# Designing a nanobody against an anti-sigma factor antagonist

The target is an anti-sigma factor antagonist from a Flavobacteriales bacterium. The binding site is mostly helical, with a few loop residues, and the binder is a nanobody (VHH).

Target sequence: MEFNYTLDKKKKHTVVKLIGNLIAENQTTELLNDIDEHIVDSFIYFVVDLSELDHMNSNGLNILINILTKSRNAGGETVITGLSEKISKLIVITKLNTVFAIADNQEEAVGMFNKEESWL

Starting nanobody: EVQLVESGGGLVQAGGSLGLSCSASGLTSDIIWMGWYRQAPGKQREFVARIIIGIYTDYADTVKGRFTISRDNAKNTVYLQMNSLKPEDTAVYYCSSFVLDLGEYWGQGTLVTVSS

Backbone model:
């Protein structure tokens, strides 16, 4: 099973795209290190795009929570977008829909950052 | 079978502090979150606090700054430290957890009474 990711620095935020199948804990160590490096560079706002993620399990939820926690601890925010129907149902049945900020697309997600004091 | 056991409830005067604990046993899958809900007489059960994946804490607005949730990962035990207690905090406090692939579990509840 193959998992891949990209980090794309924009003007004030990073777009994290998750691709393929995120099921094993060892798939994400480099991703979390890269997130930490972006935070050190003062990129504390993240859009996590799941539109090319085919499957995830509890390890996938762990990664989303880690990114969220790191960004919020740094004073930023994380918005999730591109949710499949399956992933959206997982978030709802685990009652994590009240924790994650969710947007339909990247443009809407950036609009949510405009409400944050440290973004402005 | 998954079991949640609360302890630490009791009577305390307004302005005082009280700590609750909840231990989980019988786990055969990952805990996604553990937390606390409460129910006052004649009211609906309401969310208080939870800890997600052992790292992210989530609080109801009515308790932010007064209550602190934490987890001992080695013991599968969650703690709720309640400070600056008010009569409005009087309720039965329920431990709750979501266990992946198994669903949501609840403890029996522990009564907290805050006297004026």
């Amino acid at each position: 099973m193959e998992f891949n990711y990209t980090l794309d620095k924009k003007k004030k935020h990073t777009v994290v795209k998750l691709i393929g199948n995120l099921i094993a804990e060892n798939q994400t160590t480099e991703l979390l290190n890269d997130i930490d490096e972006h935070i050190v560079d003062s990129f504390i706002y993240f859009v996590v795009d799941l539109s090319e993620l085919d499957h995830m399990n509890s390890n996938g939820l762990n990664i989303l929570i880690n990114i969220l926690t790191k960004s919020r601890n740094a004073g930023g925010e994380t918005v999730i977008t591109g949710l499949s129907e399956k992933i959206s149902k997982l978030i709802v049945i685990t009652k994590l829909n009240t924790v994650f900020a969710i947007a339909d697309n990247q443009e809407e997600a950036v609009g949510m950052f405009n409400k944050e004091e440290s973004w402005l | 079978e998954v079991q949640l056991v609360e302890s630490g409830g009791g009577l305390v005067q307004a302005g005082g502090s009280l700590g609750l604990s909840c231990s989980a046993s019988g786990l055969t899958s990952d805990i996604i979150w553990m937390g606390w809900y409460r129910q006052a007489p004649g009211k609906q059960r309401e969310f208080v606090a939870r800890i997600i994946i052992g790292i992210y804490t989530d609080y109801a607005d009515t308790v932010k700054g007064r209550f602190t949730i934490s987890r001992d990962n080695a013991k599968n035990t969650v703690y709720l430290q309640m400070n600056s207690l008010k009569p409005e905090d009087t309720a039965v406090y329920y431990c709750s957890s979501f266990v992946l692939d198994l669903g949501e579990y609840w403890g029996q509840g522990t009564l907290v009474t805050v006297s004026s």

Every structure and every effect on binding described here is computed, not measured. Residues are numbered sequentially along each chain, not by an antibody scheme. Each variant is made from and compared with the reference, the best design so far, and its mutations carry forward only if it becomes the new reference.

1. The first variant has leucine in place of both Ile55 in CDR2, which rests on the target's Ile65 and Asn66, and Phe98 in CDR3, which covers the target's Ile93 and Thr94. Predicted binding is much weaker. No reliable pose emerges, so either the altered branching or the lost ring could be responsible.

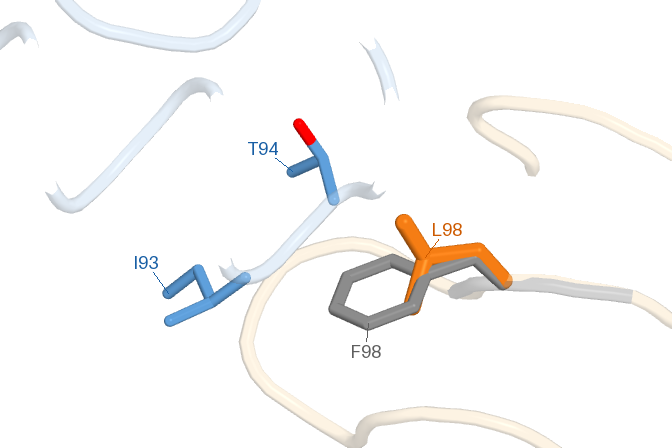
Leucine (orange) in place of Phe98 (gray), laid onto the reference pose beside target residues Ile93 and Thr94 (blue). The close-ups each come from a single predicted structure, whose polar contacts are dashed; a bond that most other predictions lack is treated as absent in the text.

2. Asparagine in place of Ile55 comes with arginine in place of Tyr56, a CDR2 residue that touches the target's Leu68, Thr69 and Val99 and both leans on and hydrogen-bonds to its Arg72. The variant underperforms in silico. Its placement is uncertain, but two strongly polar side chains plausibly suit this largely nonpolar patch poorly.

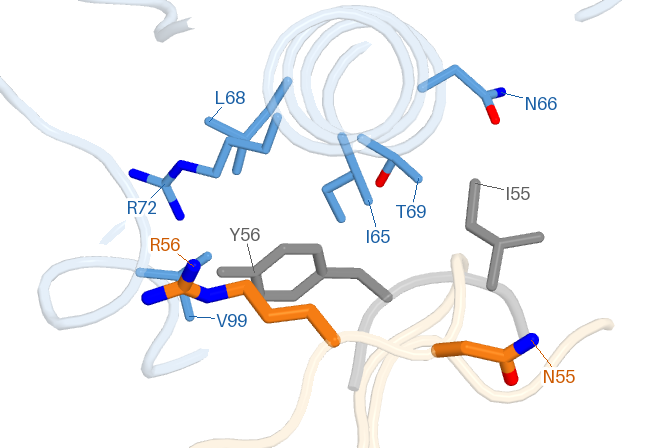
Asparagine in place of Ile55 and arginine in place of Tyr56, with target residues Ile65, Asn66, Leu68 and Arg72.

3. In CDR3, phenylalanine goes in place of Leu100, whose only target partner is Ser58. The modelled interface improves, and this variant becomes the reference. The ring keeps Ser58 and also reaches the target's Asn57, Leu61 and Leu90, although the binder's Ile52 loses touch with target Val99. The larger side chain probably buries hydrophobic surface that leucine cannot reach.

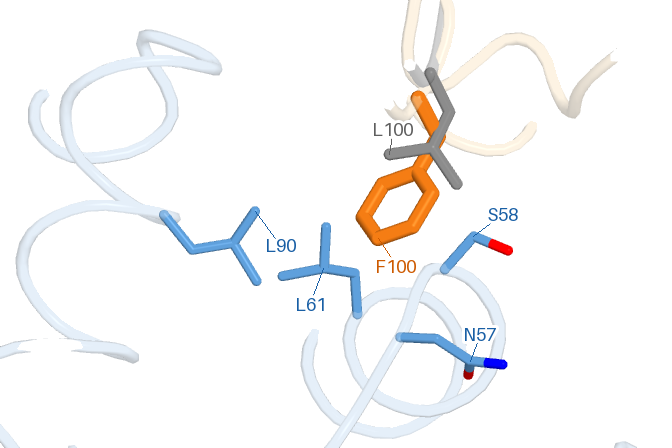
Phenylalanine in place of Leu100, with target residues Asn57, Ser58, Leu61 and Leu90.

4. Next comes tyrosine in place of Ile52, a CDR2 residue lying against the target's Ile65 and Leu96. The modelled interaction gets weaker. Tyrosine keeps both partners, adds target Val99 and hydrogen-bonds to the backbone of target Lys95, while other binder residues gain packing nearby. However, the binder's Arg50 loses its hydrogen bonds to that backbone and to target Thr98, and the binder's Ile53 comes away from Ile65. These losses may outweigh the gains.

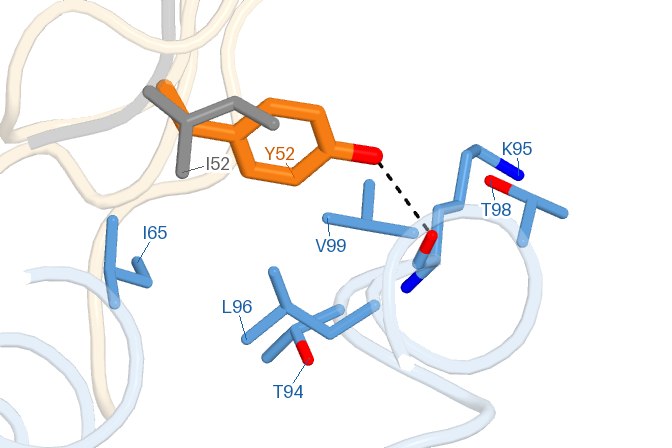
Tyrosine in place of Ile52, with target residues Ile65, Lys95, Leu96, Thr98 and Val99.

5. Trp33 in CDR1 hydrogen-bonds to the backbone of the target's Thr94. Lysine in place of Trp33 is predicted to be very harmful, and the complex cannot be placed with confidence. Lysine can also donate a hydrogen bond, but it is flexible and would bring positive charge near the target's Lys95, which may make it a poor substitute for a rigid indole.

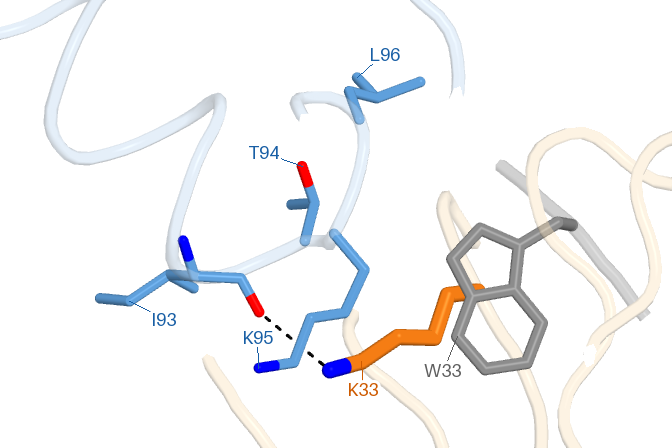
Lysine in place of Trp33, with target residues Ile93 through Leu96.

6. This variant has leucine in place of Asp30, a CDR1 residue that touches and hydrogen-bonds to the target's Ser58. The modelled interface deteriorates sharply, leaving no dependable pose. Leucine is branched much like aspartate but its side chain cannot accept a hydrogen bond, so the polar contact is the likely loss.

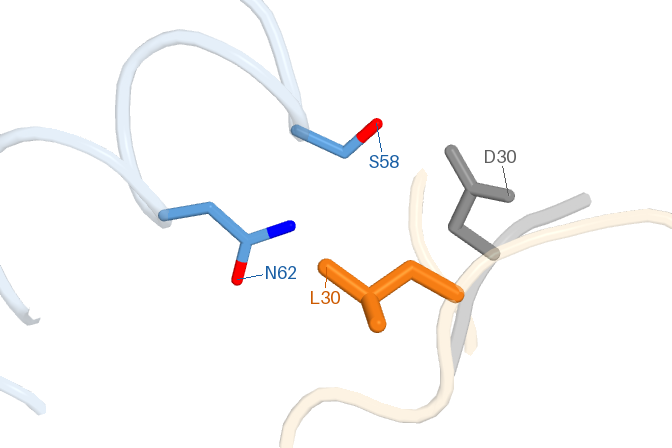
Leucine in place of Asp30, with target residues Ser58 and Asn62.

7. Arginine in place of Asp30 alters the same partner of target Ser58. Predicted binding is far weaker, and the pose is again unresolved. Polarity alone seems insufficient: a long, positive hydrogen-bond donor probably cannot do the work of a short, negative acceptor.

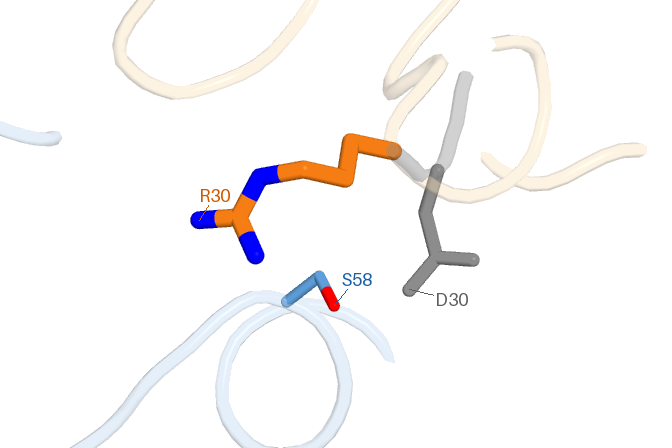
Arginine in place of Asp30, laid onto the reference pose beside target Ser58.

8. Tyrosine in place of Ile52 now accompanies phenylalanine in place of Ile53. On the target, Ile52 touches Ile65 and Leu96, and Ile53 touches Asn62 and Ile65. The pair outperforms the reference in silico, and both mutations carry forward. Phe53 keeps its predecessor's partners and adds target Leu61. Tyr52 adds target Val99 and hydrogen-bonds to the target backbone at Thr94 and Lys95, although the binder's Arg50 again loses its hydrogen bonds. Since tyrosine alone underperforms in variant 4, Phe53 makes the difference in this background, perhaps by holding the contact with Ile65 that isoleucine gives up. Whether Phe53 needs Tyr52 is untested.

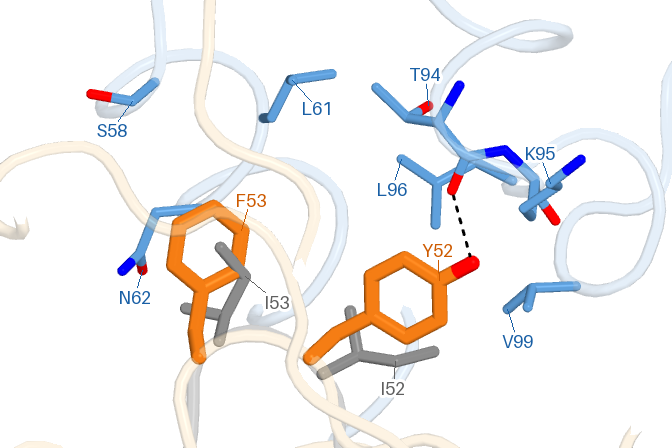
Tyrosine in place of Ile52 and phenylalanine in place of Ile53, with target residues Leu61, Asn62, Thr94, Lys95 and Val99.

9. Tyrosine goes in place of both Phe53, which lies across the target's Leu61, Asn62 and Ile65, and Ile55, which meets the target's Ile65 and Thr69. The modelled interaction gets much weaker. Tyr53 retains only Asn62, and Tyr55 finds no lasting partner. A hydroxyl may be costly to bury at position 53, or a ring too bulky at 55; the two effects cannot be separated.

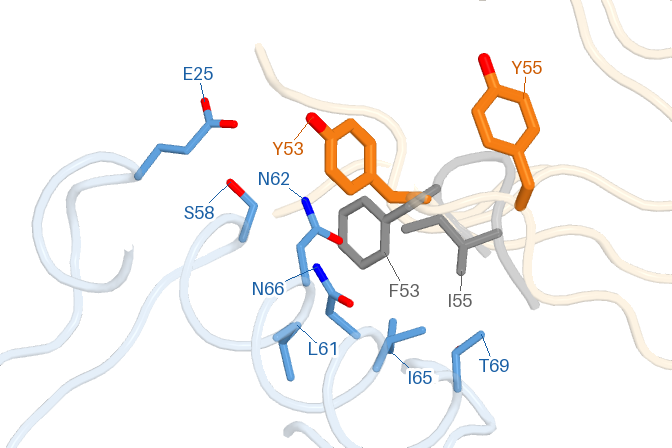
Tyrosine in place of both Phe53 and Ile55, with target residues Leu61, Asn62, Ile65 and Thr69.

10. Here the mutations are glutamate in place of Asp30, the hydrogen-bond partner of target Ser58, and glycine in place of Ile55, which sits on target Ile65 and Thr69. Together they are predicted to be strongly harmful. Glu30 preserves the hydrogen bond, but Gly55 only grazes the helix, and the binder's Phe53 loses target Leu61, Asn62 and Ile65. This suggests that glycine loosens CDR2, though the longer acid may also contribute.

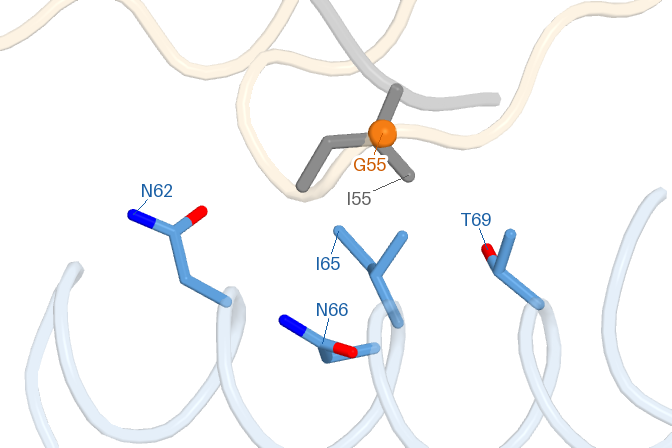
Glycine in place of Ile55, with target residues Asn62, Ile65, Asn66 and Thr69.

11. Arginine in place of Tyr56 is now the sole mutation. The tyrosine contacts the target's Leu68 and Val99 and hydrogen-bonds to its Arg72. This variant underperforms in silico by a wide margin. Arg56 touches target Ile65 and Val99, but gives up Leu68 and the hydrogen bond and sits close to Arg72. Repulsion between the two positive charges, along with the lost ring, is a likely cause.

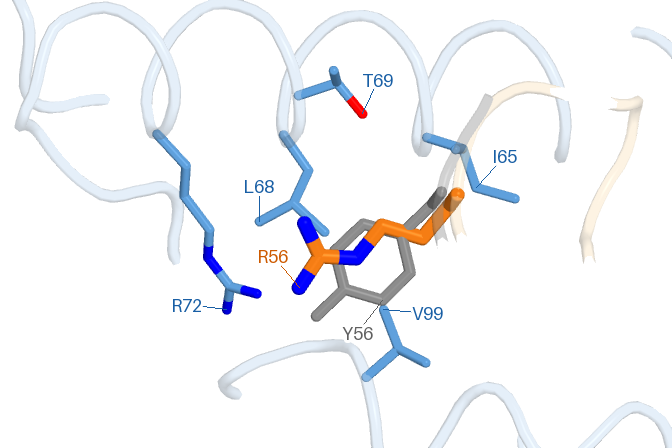
Arginine in place of Tyr56, with target residues Ile65, Leu68, Arg72 and Val99.

12. Glycine in place of Phe53 is paired with leucine in place of Phe100. The first ring contacts target Leu61, Asn62 and Ile65, and the second target Asn57, Ser58 and Leu90. The modelled interface deteriorates greatly. Gly53 hardly reaches the helix, Leu100 falls short of Leu90, and the binder's Tyr52 loses its bond to the backbone of target Thr94. Reduced hydrophobic burial at either position could account for the result.

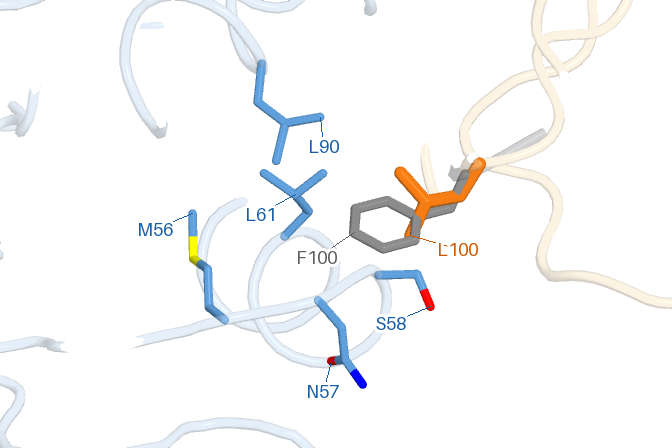
Leucine in place of Phe100, with target residues Asn57, Ser58, Leu61 and Leu90.

13. This variant has valine in place of Ile32, a CDR1 residue touching target Ser58, Leu61 and Thr94, and aspartate in place of Gly54, a CDR2 residue with no stable target contact. Predicted binding is stronger, making this the reference. Val32 keeps only Leu61 and Thr94, Asp54 gains no steady partner, and the binder's Arg50 now lies near the like charge of target Lys95. The contacts do not explain the gain, and neither mutation can be credited alone.

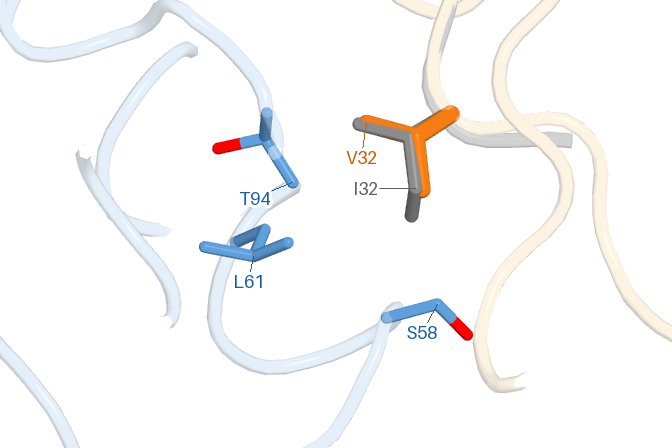
Valine in place of Ile32, with target residues Ser58, Leu61 and Thr94.

14. Isoleucine goes in place of Val32, which touches target Leu61 and Thr94, and glycine in place of Phe53, which now spans target Ser58, Leu61, Asn62 and Ile65. The modelled interaction gets far weaker. Ile32 trades Leu61 for Ser58, and Gly53 has no consistent contact. Because earlier references accommodate Ile32, the missing ring is the likelier main cause.

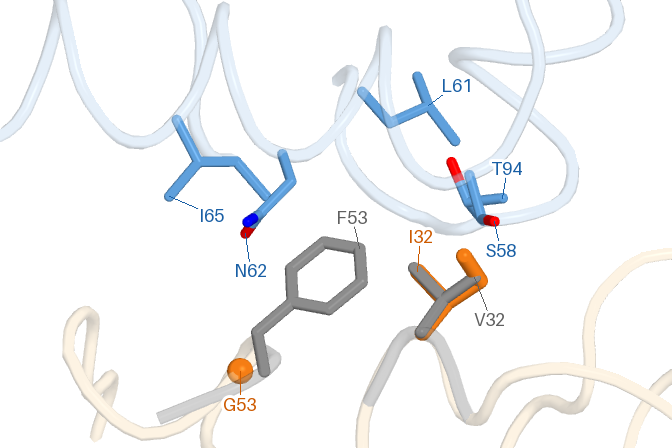
Isoleucine in place of Val32 and glycine in place of Phe53, with target residues Ser58, Leu61, Asn62, Ile65 and Thr94.

15. Asparagine in place of Arg50, the CDR2 residue lying against target Lys95, comes with serine in place of Phe53, the ring on the helix around target Leu61. The combination is predicted to be very harmful. Asn50 leaves the interface, Ser53 merely brushes target Asn62, and the binder's Tyr52 loses both bonds to the target backbone. Any relief of charge repulsion seems too small to offset the lost packing and hydrogen bonds.

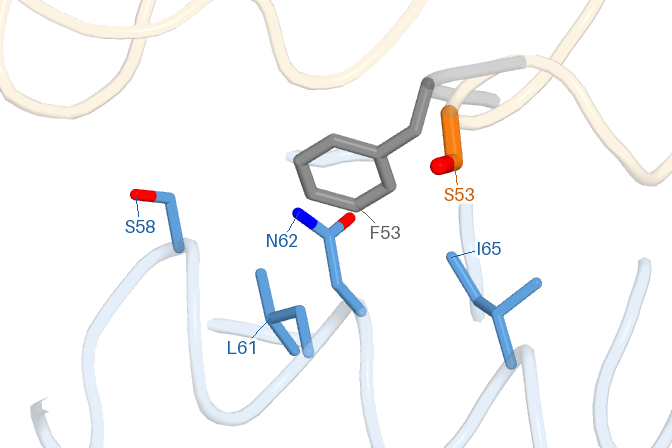
Serine in place of Phe53, with target residues Ser58, Leu61, Asn62 and Ile65.

16. Valine stands in place of Ile55, which contacts target Ile65 and Thr69, and leucine in place of Phe100, which contacts target Asn57, Ser58, Leu61 and Leu90. Predicted binding is weaker. Val55 keeps its partners and adds target Asn66, whereas Leu100 misses both target leucines. This mirrors variant 3 and points to position 100, though valine is not tested alone.

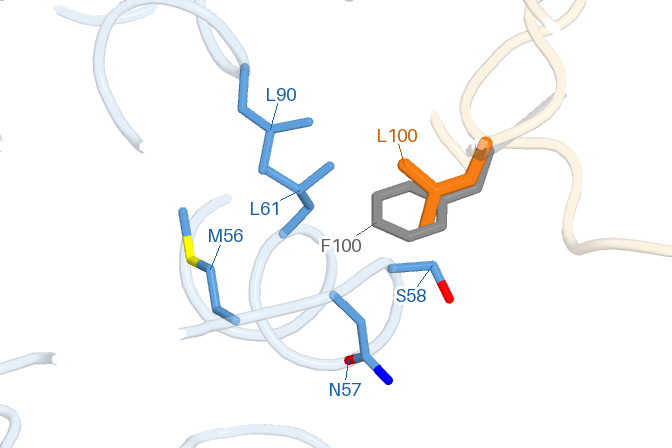
Leucine in place of Phe100, with target residues Met56, Asn57, Ser58, Leu61 and Leu90.

17. Arginine in place of Tyr56 is combined with histidine in place of Phe98. The tyrosine touches target Ile65, Leu68 and Val99 and hydrogen-bonds to Arg72, while the phenylalanine covers target Ile93 and Thr94. The modelled interface deteriorates severely, with no trustworthy pose to inspect. Arginine alone has a large effect in variant 11, so little can be concluded about histidine.

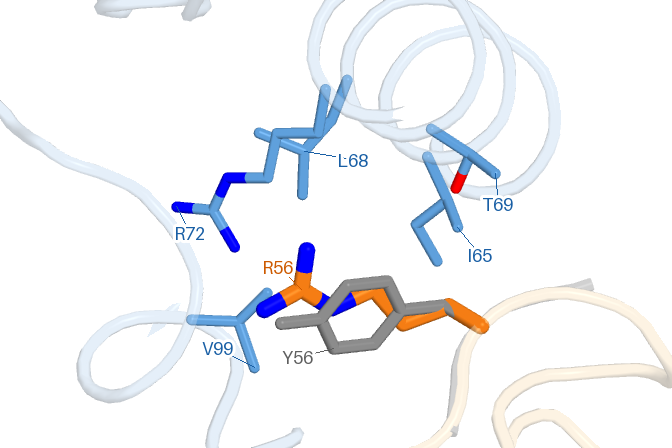
Arginine in place of Tyr56, laid onto the reference pose beside target residues Ile65, Leu68, Arg72 and Val99.

The best design overall is variant 13, which has a confidently modelled interface and far outperforms the starting nanobody in silico. It carries valine in place of Ile32, tyrosine in place of Ile52, aspartate in place of Gly54, and phenylalanine in place of both Ile53 and Leu100.

Final nanobody: EVQLVESGGGLVQAGGSLGLSCSASGLTSDIVWMGWYRQAPGKQREFVARIYFDIYTDYADTVKGRFTISRDNAKNTVYLQMNSLKPEDTAVYYCSSFVFDLGEYWGQGTLVTVSS

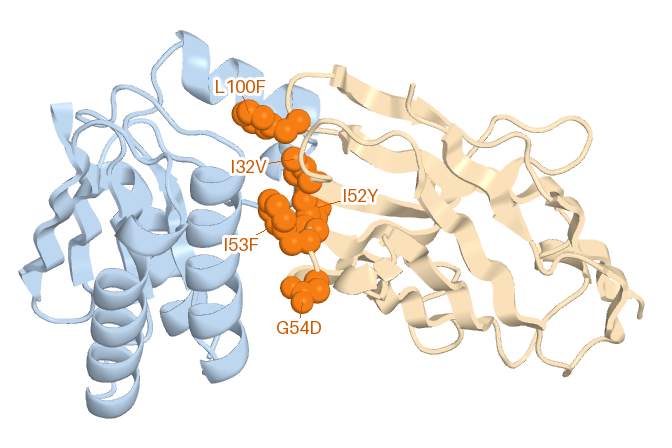
The final complex, with the target pale blue, the binder pale orange and the side chains that differ from the start as orange spheres.

Against this target, the predictions favor aromatic rings laid over the nonpolar parts of the helices. The clearest cases are phenylalanine at binder position 100, reaching target Leu61 and Leu90, and at 53, covering target Leu61, Asn62 and Ile65. Tyrosine suits positions where a hydrogen-bond partner is available: 56, beside target Arg72, and 52, beside the backbone of target Thr94 and Lys95, though Tyr52 is favored only together with Phe53.

Around these rings, the predictions favor keeping the binder's Asp30 as a short acceptor for target Ser58 and its Trp33 as a rigid donor to the target backbone. Branched aliphatic residues at 32 and 55, aspartate at 54 and phenylalanine at 98 are supported only by paired mutations, and the salt bridge from binder Glu104 to target Lys95 is present but untested. The changes to avoid, on these predictions, are positive charge at 30, 33 or 56, leucine at 30 or 100 and, less certainly, glycine, serine or tyrosine at 53.